The target was a PPOX class F420-dependent enzyme from Actinomycetes.

Target sequence: MNALAHERYVLFTTFKKNGQPVSSPVWIAGLPEGNLGFTTEAGSWKVKRLKRNDAAALQPCNSRGKVLPGSEPTPATAYVAYPGSPDFAAVTEAIGGKYGFQFTAIRAGQELLRRIQRRPAEQCVVVVSTEEPAAG

Starting nanobody, numbered sequentially along the chain: QVQLVESGGGLVQAGGSLRLSCTASGRDLTNWAIAWFRQAPGKEREFLATVFLSVPLTYYMDSVKGRFTISRDKGKNTVYLQMDSLKPEDTAVYYCTAMSILNEGESYWGQGTQVTVSS

Computed backbone of the complex, before any changes:
């Protein structure tokens, strides 16, 4: 099973068009098939970057995104899935199970915020695969 | 980028009350929630309650519902945790956090404030 699934937070990296990395801490959960996943908003910049370039990386970190000493980034690919897909259901269930009532509260706040601000953005999930083998 | 300053911890007898304060600064927190967690010795950090800064929504864990009240100061980034009917098992370090609504997992934490409830 992927060891990153046991981390409370991971630093998730995506890349700008010019190749510059952009990183932020995310919640993370393991999926039945051995991939990883997390929930996010469809309008976020990480989602926009993944639609163009599925290259990503994960690294254990604290909640502020400071990487754990001695850790290394793990190369990955990632894609976005939307409500109504099996991946959306699977990741949402996995994150909800791992983070409990905190996840429930955040999702309720997100929904109310969207309605008050009249935002069109919806929830989505990111599915992350670290199946790229080490060359060595 | 975000600074959180907790205050109001201390020693109190069982059945007493304390009011914790958390002031957040450093960026626009419109799309954020402020939450309280605690960590007792030898235990994992426990989520207690949260309030959202842009919407009228609060949540409480069952273990503290009815005894603790989370609130915010309108026009300021200050959040309070009013703790009533305190019990010895409420003894812990209490942490204030700012949690991103849009980027789940991104959060900032205060240094913590000690609350000790004596019998």
């Amino acid at each position: 099973m992927n060891a990153l699934a046991h981390e409370r937070y991971v630093l998730f990296t995506t890349f700008k068009k010019n190749g510059q990395p952009v990183s932020s801490p995310v919640w993370i959960a393991g999926l039945p098939e051995g991939n990883l996943g997390f929930t996010t908003e469809a309008g976020s910049w990480k989602v926009k970057r993944l639609k163009r370039n599925d290259a990503a990386a994960l690294q254990p970190c604290n909640s502020r995104g400071k990487v754990l000493p001695g850790s290394e980034p793990t190369p990955a690919t990632a894609y976005v899935a939307y409500p109504g897909s099996p991946d959306f259901a699977a990741v949402t269930e996995a994150i909800g199970g791992k983070y409990g009532f905190q996840f429930t509260a955040i999702r309720a706040g997100q929904e109310l915020l969207r309605r008050i601000q009249r935002r069109p953005a919806e929830q989505c999930v990111v599915v992350v695969s670290t199946e790229e083998p080490a060359a060595g | 980028q975000v600074q959180l300053v907790e205050s109001g911890g201390g020693l109190v007898q069982a059945g007493g009350s304390l009011r914790l304060s958390c002031t957040a600064s450093g960026r626009d927190l419109t799309n954020w929630a402020i939450a309280w967690f605690r960590q007792a010795p030898g235990k994992e950090r426990e989520f207690l309650a949260t309030v959202f800064l842009s919407v009228p929504l609060t949540y409480y864990m069952d273990s503290v519902k009815g005894r603790f009240t989370i609130s915010r100061d309108k026009g300021k980034n200050t959040v309070y945790l009013q703790m009533d009917s305190l019990k010895p098992e409420d003894t812990a370090v209490y942490y204030c956090t700012a949690m991103s609504i849009l980027n789940e997992g991104e959060s900032y934490w205060g240094q913590g404030t000690q609350v000790t409830v004596s019998s």

Every structure and binding outcome here was computed, and none came from a measurement.

The first candidate carried Gly105Asn in the nanobody's CDR3, where glycine had only grazed the target's Tyr9, Pro25, Val26, Trp27 and Ser63. The substitution was predicted to impair binding severely. The model could no longer place the nanobody reliably. Glycine may have permitted a close approach, or a backbone turn, that a residue with a side chain could not.

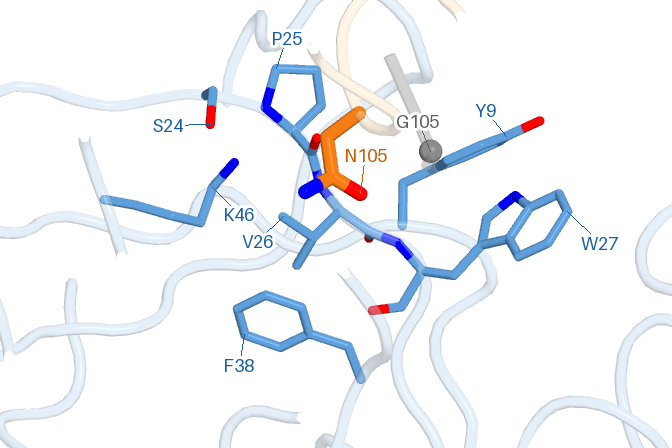
Gly105Asn is overlaid on the earlier pose near target Tyr9, Pro25, Val26 and Trp27, with the old residue gray, the new one orange and target residues blue. In every panel, a dashed line is a polar contact in that particular model; the discussion ignores those that don't recur across predictions.

Next came Leu102Gln + Glu104Tyr, both in CDR3. Leu102 had brushed the target's Glu41 and Arg119, while Glu104 had rested on target Thr39 and hydrogen-bonded to it and to Gln110. The predicted call was reduced binding. No dependable pose emerged. An aromatic ring might have crowded the site, but the two effects could not be separated, and the starting design remained the parent sequence.

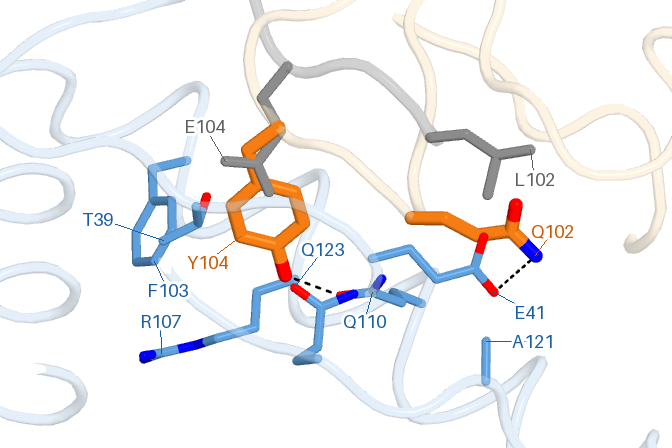
Leu102Gln + Glu104Tyr is shown with target Thr39, Glu41 and Gln110.

Glu104Pro, on its own, replaced the same glutamate that had bonded to target Thr39 and Gln110. Given this substitution, the model expected improved binding, and the candidate became the parent sequence. Proline lay against the target's Trp27. Nearby, the nanobody's Leu102 formed a backbone-to-backbone hydrogen bond with target Glu41, and its Asn103 bonded to target Thr40 and the Glu41 backbone. Some contacts with target Ile106, Ser63 and Arg64 were lost. Proline restricts the backbone and sits well against aromatic rings, so it may have held the loop in a shape that suited the target's strand.

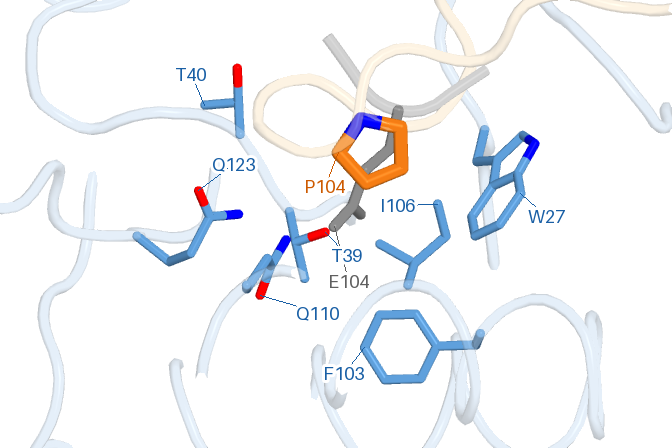
Glu104Pro is shown with target Trp27, Thr39, Thr40 and Gln110.

Leu57Phe enlarged a CDR2 residue that had rested on Ala108 in a target helix. It probably made little or no difference to binding, as modelled, and was not kept. The ring reached both Ala108 and Gly109 of the target, while the backbone of nanobody Gly110 lost a hydrogen bond to target Arg64. Extra hydrophobic surface here apparently brought no net benefit.

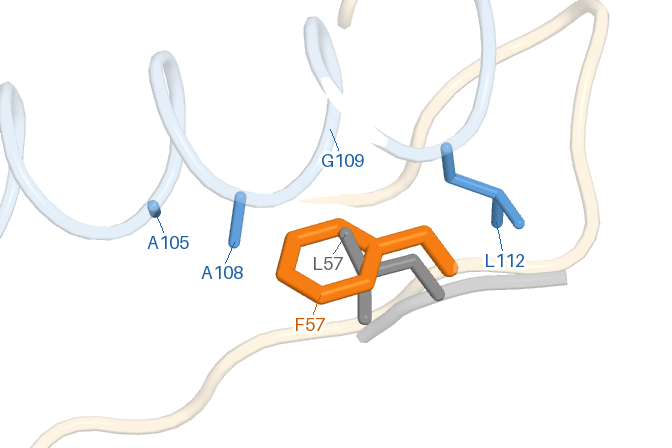
Leu57Phe is shown with target Ala105, Ala108, Gly109 and Leu112.

The following candidate combined Phe52Leu in CDR2 with Ser107Arg in CDR3. Phe52 had covered the target's Ala105 and Gly109, and Ser107 had been in faint contact with target Ser63. The prediction was a steep reduction in binding, and the pair was dropped. The complex had no trustworthy arrangement. A long, charged arginine might have fitted poorly near the target loop carrying Ser63 and Arg64, although this candidate could not establish which substitution was responsible.

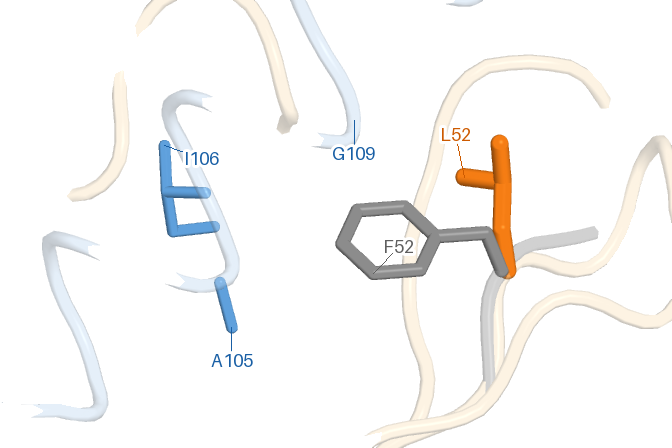
Phe52Leu is overlaid on the parent's pose beside target Ala105, Ile106 and Gly109.

Val55Arg altered a CDR2 residue that had nestled against the target's Leu112, Leu113 and Ile116. With arginine there, the model expected greatly diminished binding and found no convincing pose. Those target side chains formed a greasy patch, which likely suited a compact valine but offered no partner for a positive charge.

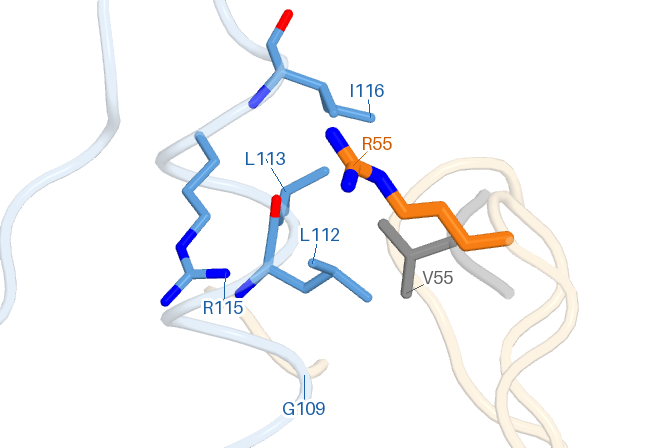
Val55Arg is overlaid on the parent's pose near target Leu112, Leu113, Arg115 and Ile116.

Pro104Arg + Gly105Ala changed adjacent CDR3 residues: the proline on target Trp27, and the glycine skimming that same tryptophan and its neighbors. Together they were predicted to impair binding badly. The nanobody's position became uncertain. Losing proline's rigidity, adding a methyl group at the glycine, or both could have disturbed the loop. The parent sequence kept Pro104 and Gly105.

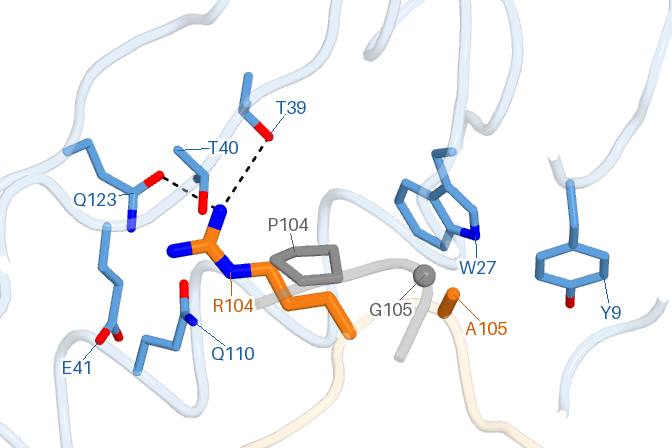
Pro104Arg + Gly105Ala is shown with target Tyr9, Trp27, Thr39 and Thr40.

Ile101Tyr addressed a CDR3 residue that had leaned on the target's Gln110 and hydrogen-bonded to it through its own backbone. The predicted call was sharply reduced binding. No reliable contacts could be assigned to the tyrosine. Its ring may have been too large to lie against the helix while leaving that backbone bond in place.

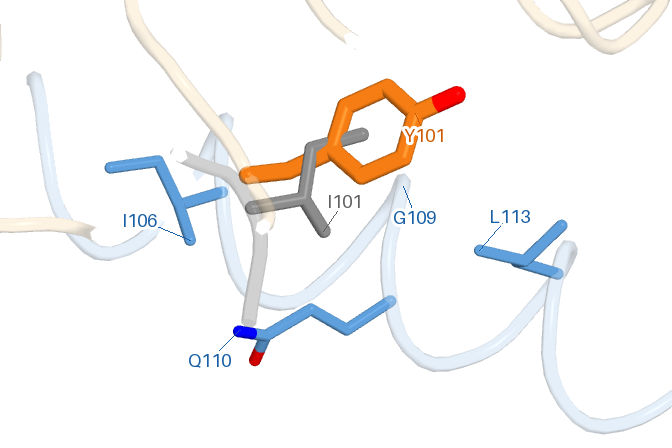
Ile101Tyr is shown with target Ile106, Gly109, Gln110 and Leu113.

Ile101Arg put a flexible, charged chain in place of the same isoleucine beside target Gln110. The model expected much weaker binding, again without a settled pose. Tyrosine and arginine are both longer and more polar than isoleucine, so the two results suggested a site suited to a compact, nonpolar side chain. Isoleucine stayed.

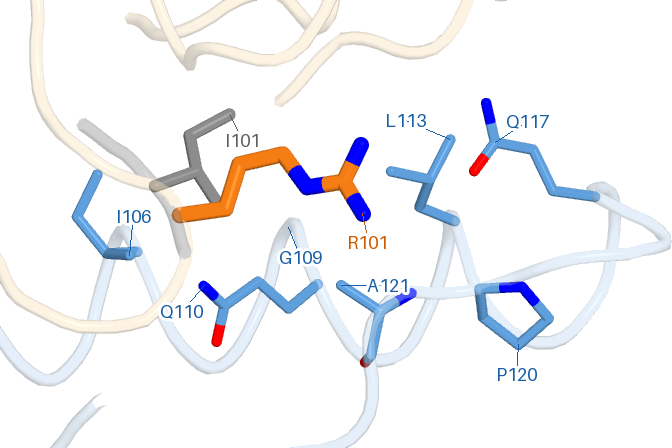
Ile101Arg is shown with target Gly109, Gln110, Leu113 and Gln117.

Gly105Asp introduced an acid where the CDR3 glycine had lightly met the target's Tyr9, Pro25 to Trp27, and Ser63. It was predicted to weaken binding greatly, and the model could not dock the candidate with confidence. Aspartate is about the size of asparagine, so the shared bulk may have mattered more than the charge.

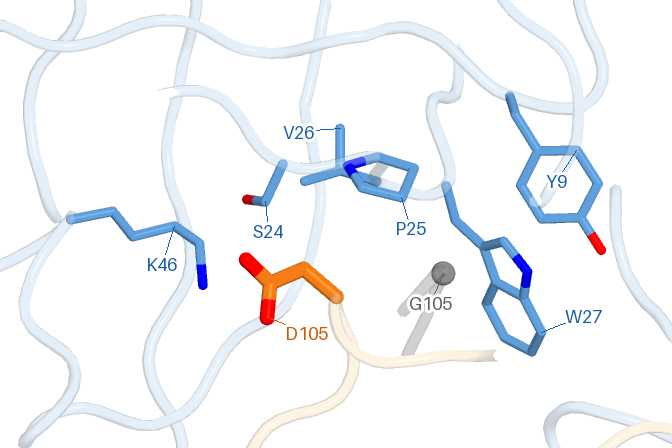
Gly105Asp is overlaid on the parent's pose near target Tyr9, Ser24, Pro25 and Trp27.

Gly105Arg tried the opposite charge at that glycine, close to the target's Pro25 and Val26. The prediction was a large loss of binding, with the pose left unresolved. Neutral, acidic and basic replacements had now fared alike, which pointed to limited space or a need for glycine's backbone freedom.

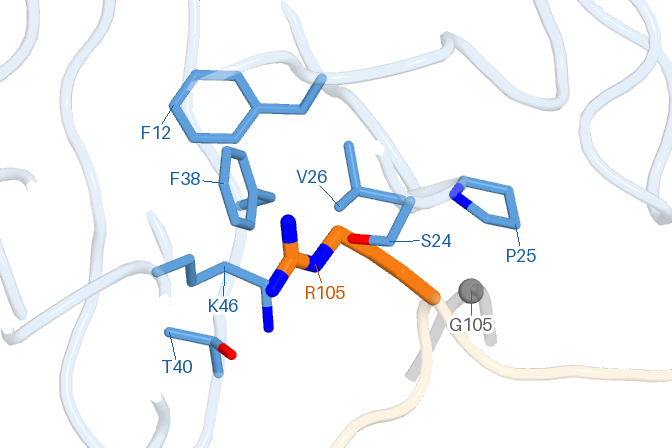
Gly105Arg is overlaid on the parent's pose near target Ser24, Pro25, Val26 and Lys46.

Asn103Gly + Gly105Arg paired that substitution with removal of a nearby CDR3 side chain. Asn103 had hydrogen-bonded to the target's Thr40, Glu41 and Lys46, and to the Glu41 backbone, while Gly105 had made only glancing contacts. Given both, the model expected severely diminished binding and offered no firm pose. A glycine at position 103 did not rescue the arginine. Because Gly105Arg alone had a similar effect, the result said little about the value of Asn103, which was retained.

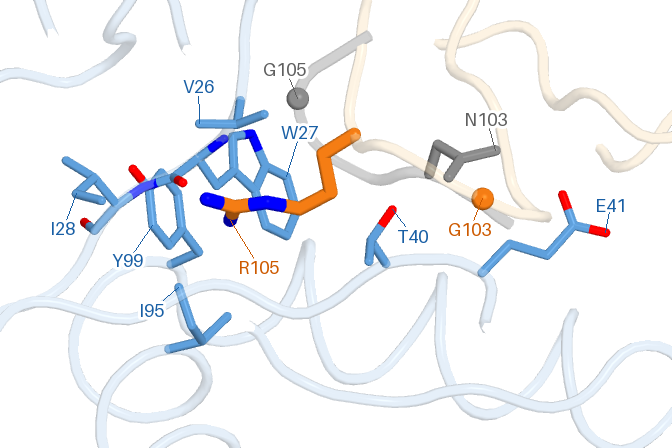
Asn103Gly + Gly105Arg is overlaid on the parent's pose near target Val26, Trp27, Thr40 and Glu41.

Phe52Leu + Tyr108Trp revisited the CDR2 phenylalanine over target Ala105 and Gly109, this time together with a CDR3 tyrosine that had no lasting contact with the target. The pair was predicted to improve binding, and the candidate became the parent sequence. The pose shifted, bringing Leu52 onto the target's Leu112 and Leu113, and Trp108 onto target Arg64. In the nanobody framework, Phe37 gained contact with target Phe101 and Ala105, and Phe47 with target Thr104. Meanwhile, nanobody Val55 left target Leu112 and Leu113, and nanobody Leu57 left target Ala108.

Leucine suits an aliphatic patch, and tryptophan offers a broad face to an arginine, so either could have helped, and neither was tested alone. Leu52 was evidently acceptable in this setting, which cast more suspicion on Ser107Arg in the earlier pairing.

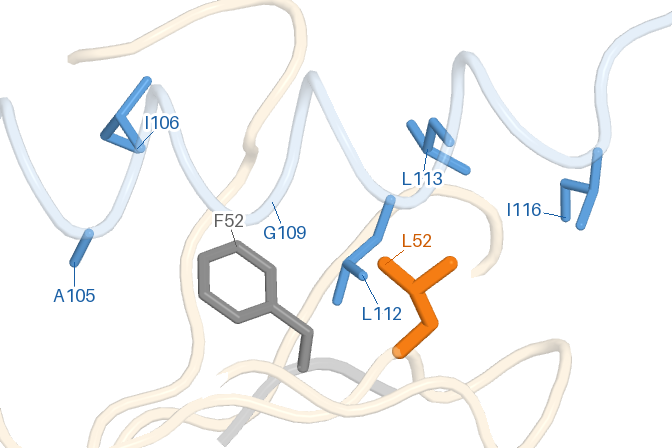
Phe52Leu is shown with target Ala105, Gly109, Leu112 and Leu113.

Leu57Pro changed the CDR2 leucine that, in the shifted pose, had come to rest on target Leu112. The predicted call was enhanced binding, and the substitution was carried forward. Proline itself scarcely reached the target's Leu112 and Arg115. Elsewhere, nanobody Thr50 met target Ala108, nanobody Ile101 settled on target Gln110, and nanobody Met99 traded target Ala105 for Gln102. Nanobody Asn103 lost its bond to the target's Glu41 backbone. Since a larger ring at position 57 had earlier added nothing, the benefit plausibly came from loop shape more than direct contact.

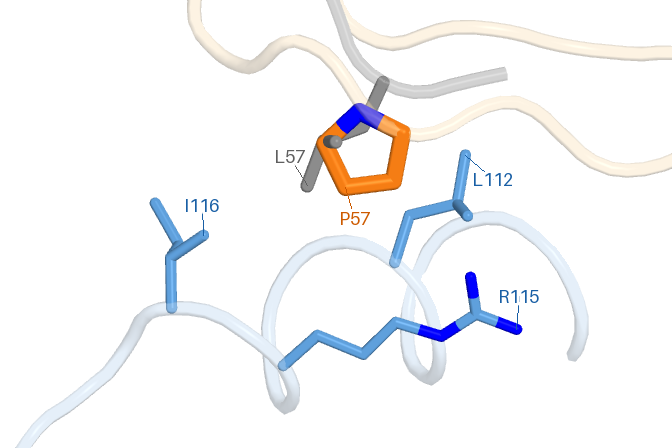
Leu57Pro is shown with target Leu112, Arg115 and Ile116.

Met99Arg replaced a CDR3 methionine lying against the target's Gln102 and Ile106. Given this substitution, the model expected far weaker binding and produced no credible pose. Both side chains are long and flexible, but arginine probably forced a charge against a largely nonpolar helix face. Methionine was kept.

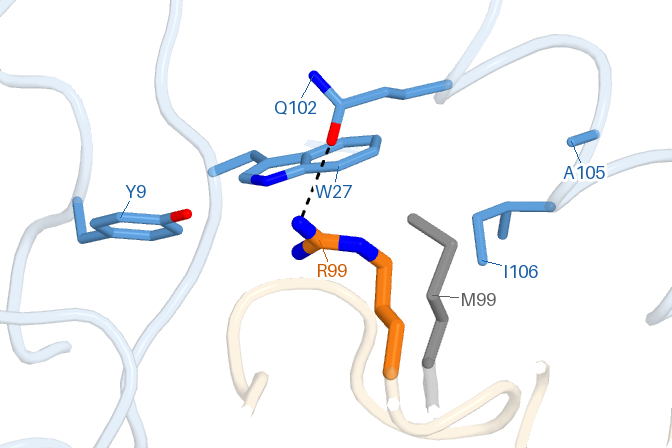
Met99Arg is shown with target Gln102, Ala105 and Ile106.

Tyr59Ser removed a CDR2 ring that had spanned the target's Ala108 and Leu112. It was predicted to impair binding heavily, and was discarded. Serine still touched target Leu112 but no longer reached Ala108. Nanobody Met61 lost its hold on target Phe101 and Thr104, and nanobody Met99 moved from target Gln102 to Ala105. The ring seemed to have covered the small alanine and helped seat the neighboring framework along the helix.

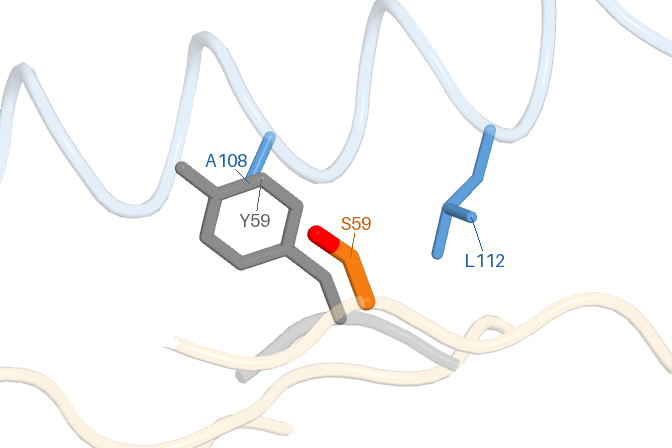
Tyr59Ser is shown with target Ala108 and Leu112.

Gly105Asp was then tried in the updated parent sequence, whose glycine still just brushed the target's Tyr9, Pro25 to Trp27, and Ser63. The prediction was strongly reduced binding, with no well-defined complex. The intervening substitutions had apparently done nothing to ease the constraint at this position.

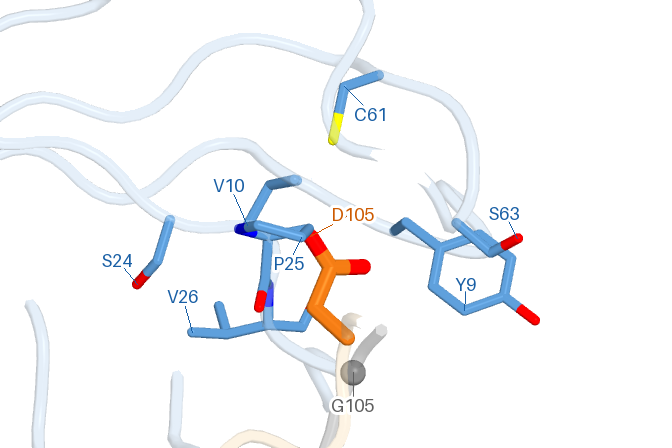
Gly105Asp is overlaid on the parent's pose near target Tyr9, Pro25, Val26 and Ser63.

Leu102Thr altered the CDR3 residue that had lain against target Glu41 and shared a backbone-to-backbone hydrogen bond with it. With threonine, the model expected improved binding, and the candidate became the parent sequence. Both contacts survived, and the threonine's backbone added a hydrogen bond to target Thr40. Nanobody Asn103 gave up its bond to Thr40 and gained one to the backbone of target Pro25. The nanobody's Ser107 bonded to target Ser63 and its Met99 regained target Ala105, while its Trp109 left target Gln102. Threonine favors extended backbones and is more polar than leucine, which may have suited pairing with a strand beside a glutamate.

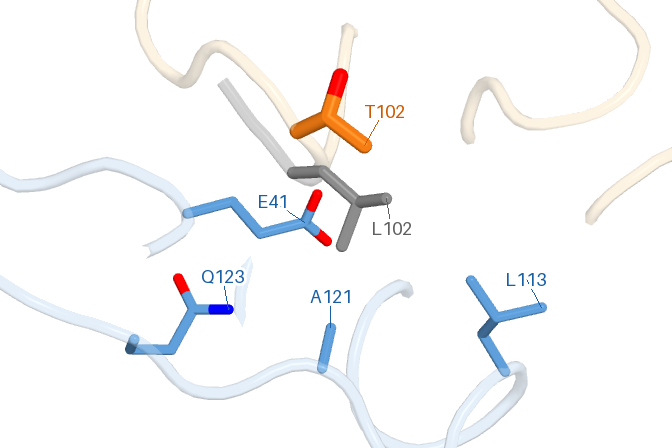
Leu102Thr is shown with target Glu41, Leu113, Ala121 and Gln123.

That candidate was the best overall, carrying Phe52Leu + Leu57Pro + Leu102Thr + Glu104Pro + Tyr108Trp. It had a confidently modelled interface and was predicted to bind far better than the starting nanobody.

Its sequence was: QVQLVESGGGLVQAGGSLRLSCTASGRDLTNWAIAWFRQAPGKEREFLATVLLSVPPTYYMDSVKGRFTISRDKGKNTVYLQMDSLKPEDTAVYYCTAMSITNPGESWWGQGTQVTVSS

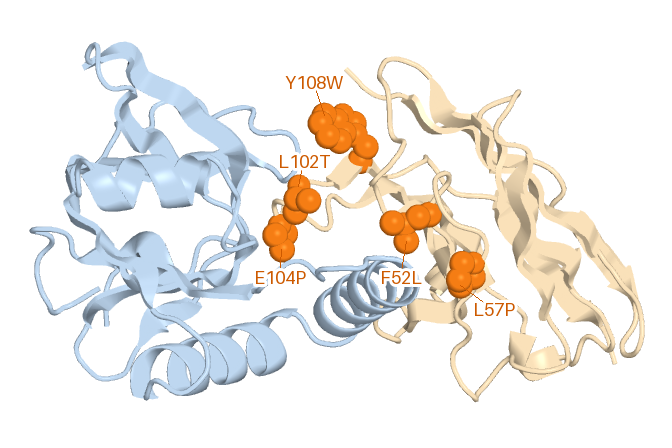
The whole final complex is shown with the target pale blue, the nanobody pale orange and the side chains that differ from the start as orange spheres.

Taken together, the predictions favored a binder that covered the target's helical face, from Phe101 to Ile116, with nonpolar side chains. In the nanobody, framework Phe37, Phe47 and Met61 gathered around target Phe101, while Leu52, Val55, Tyr59, Met99 and Ile101 continued along the helix. The model preferred a large ring at position 59 and aliphatic residues at 55, 99 and 101. Proline was favored at 57, where it made little contact.

Against the target's strands and loops, the predictions favored a precisely shaped CDR3. Nanobody Thr102 paired its backbone with target Thr40 and Glu41, and Asn103 supplied hydrogen bonds to target Pro25 and Lys46. The loop then called for a rigid Pro104 against target Trp27, followed by Gly105. A small, polar Ser107 bonded to target Ser63, and Trp108 lay on target Arg64, although neither position was varied alone.

The substitutions to avoid, by these predictions, were arginine at nanobody positions 55, 99 and 101, tyrosine at 101, loss of the ring at 59, and every replacement tried for Gly105, whose slight contacts concealed how little change it tolerated.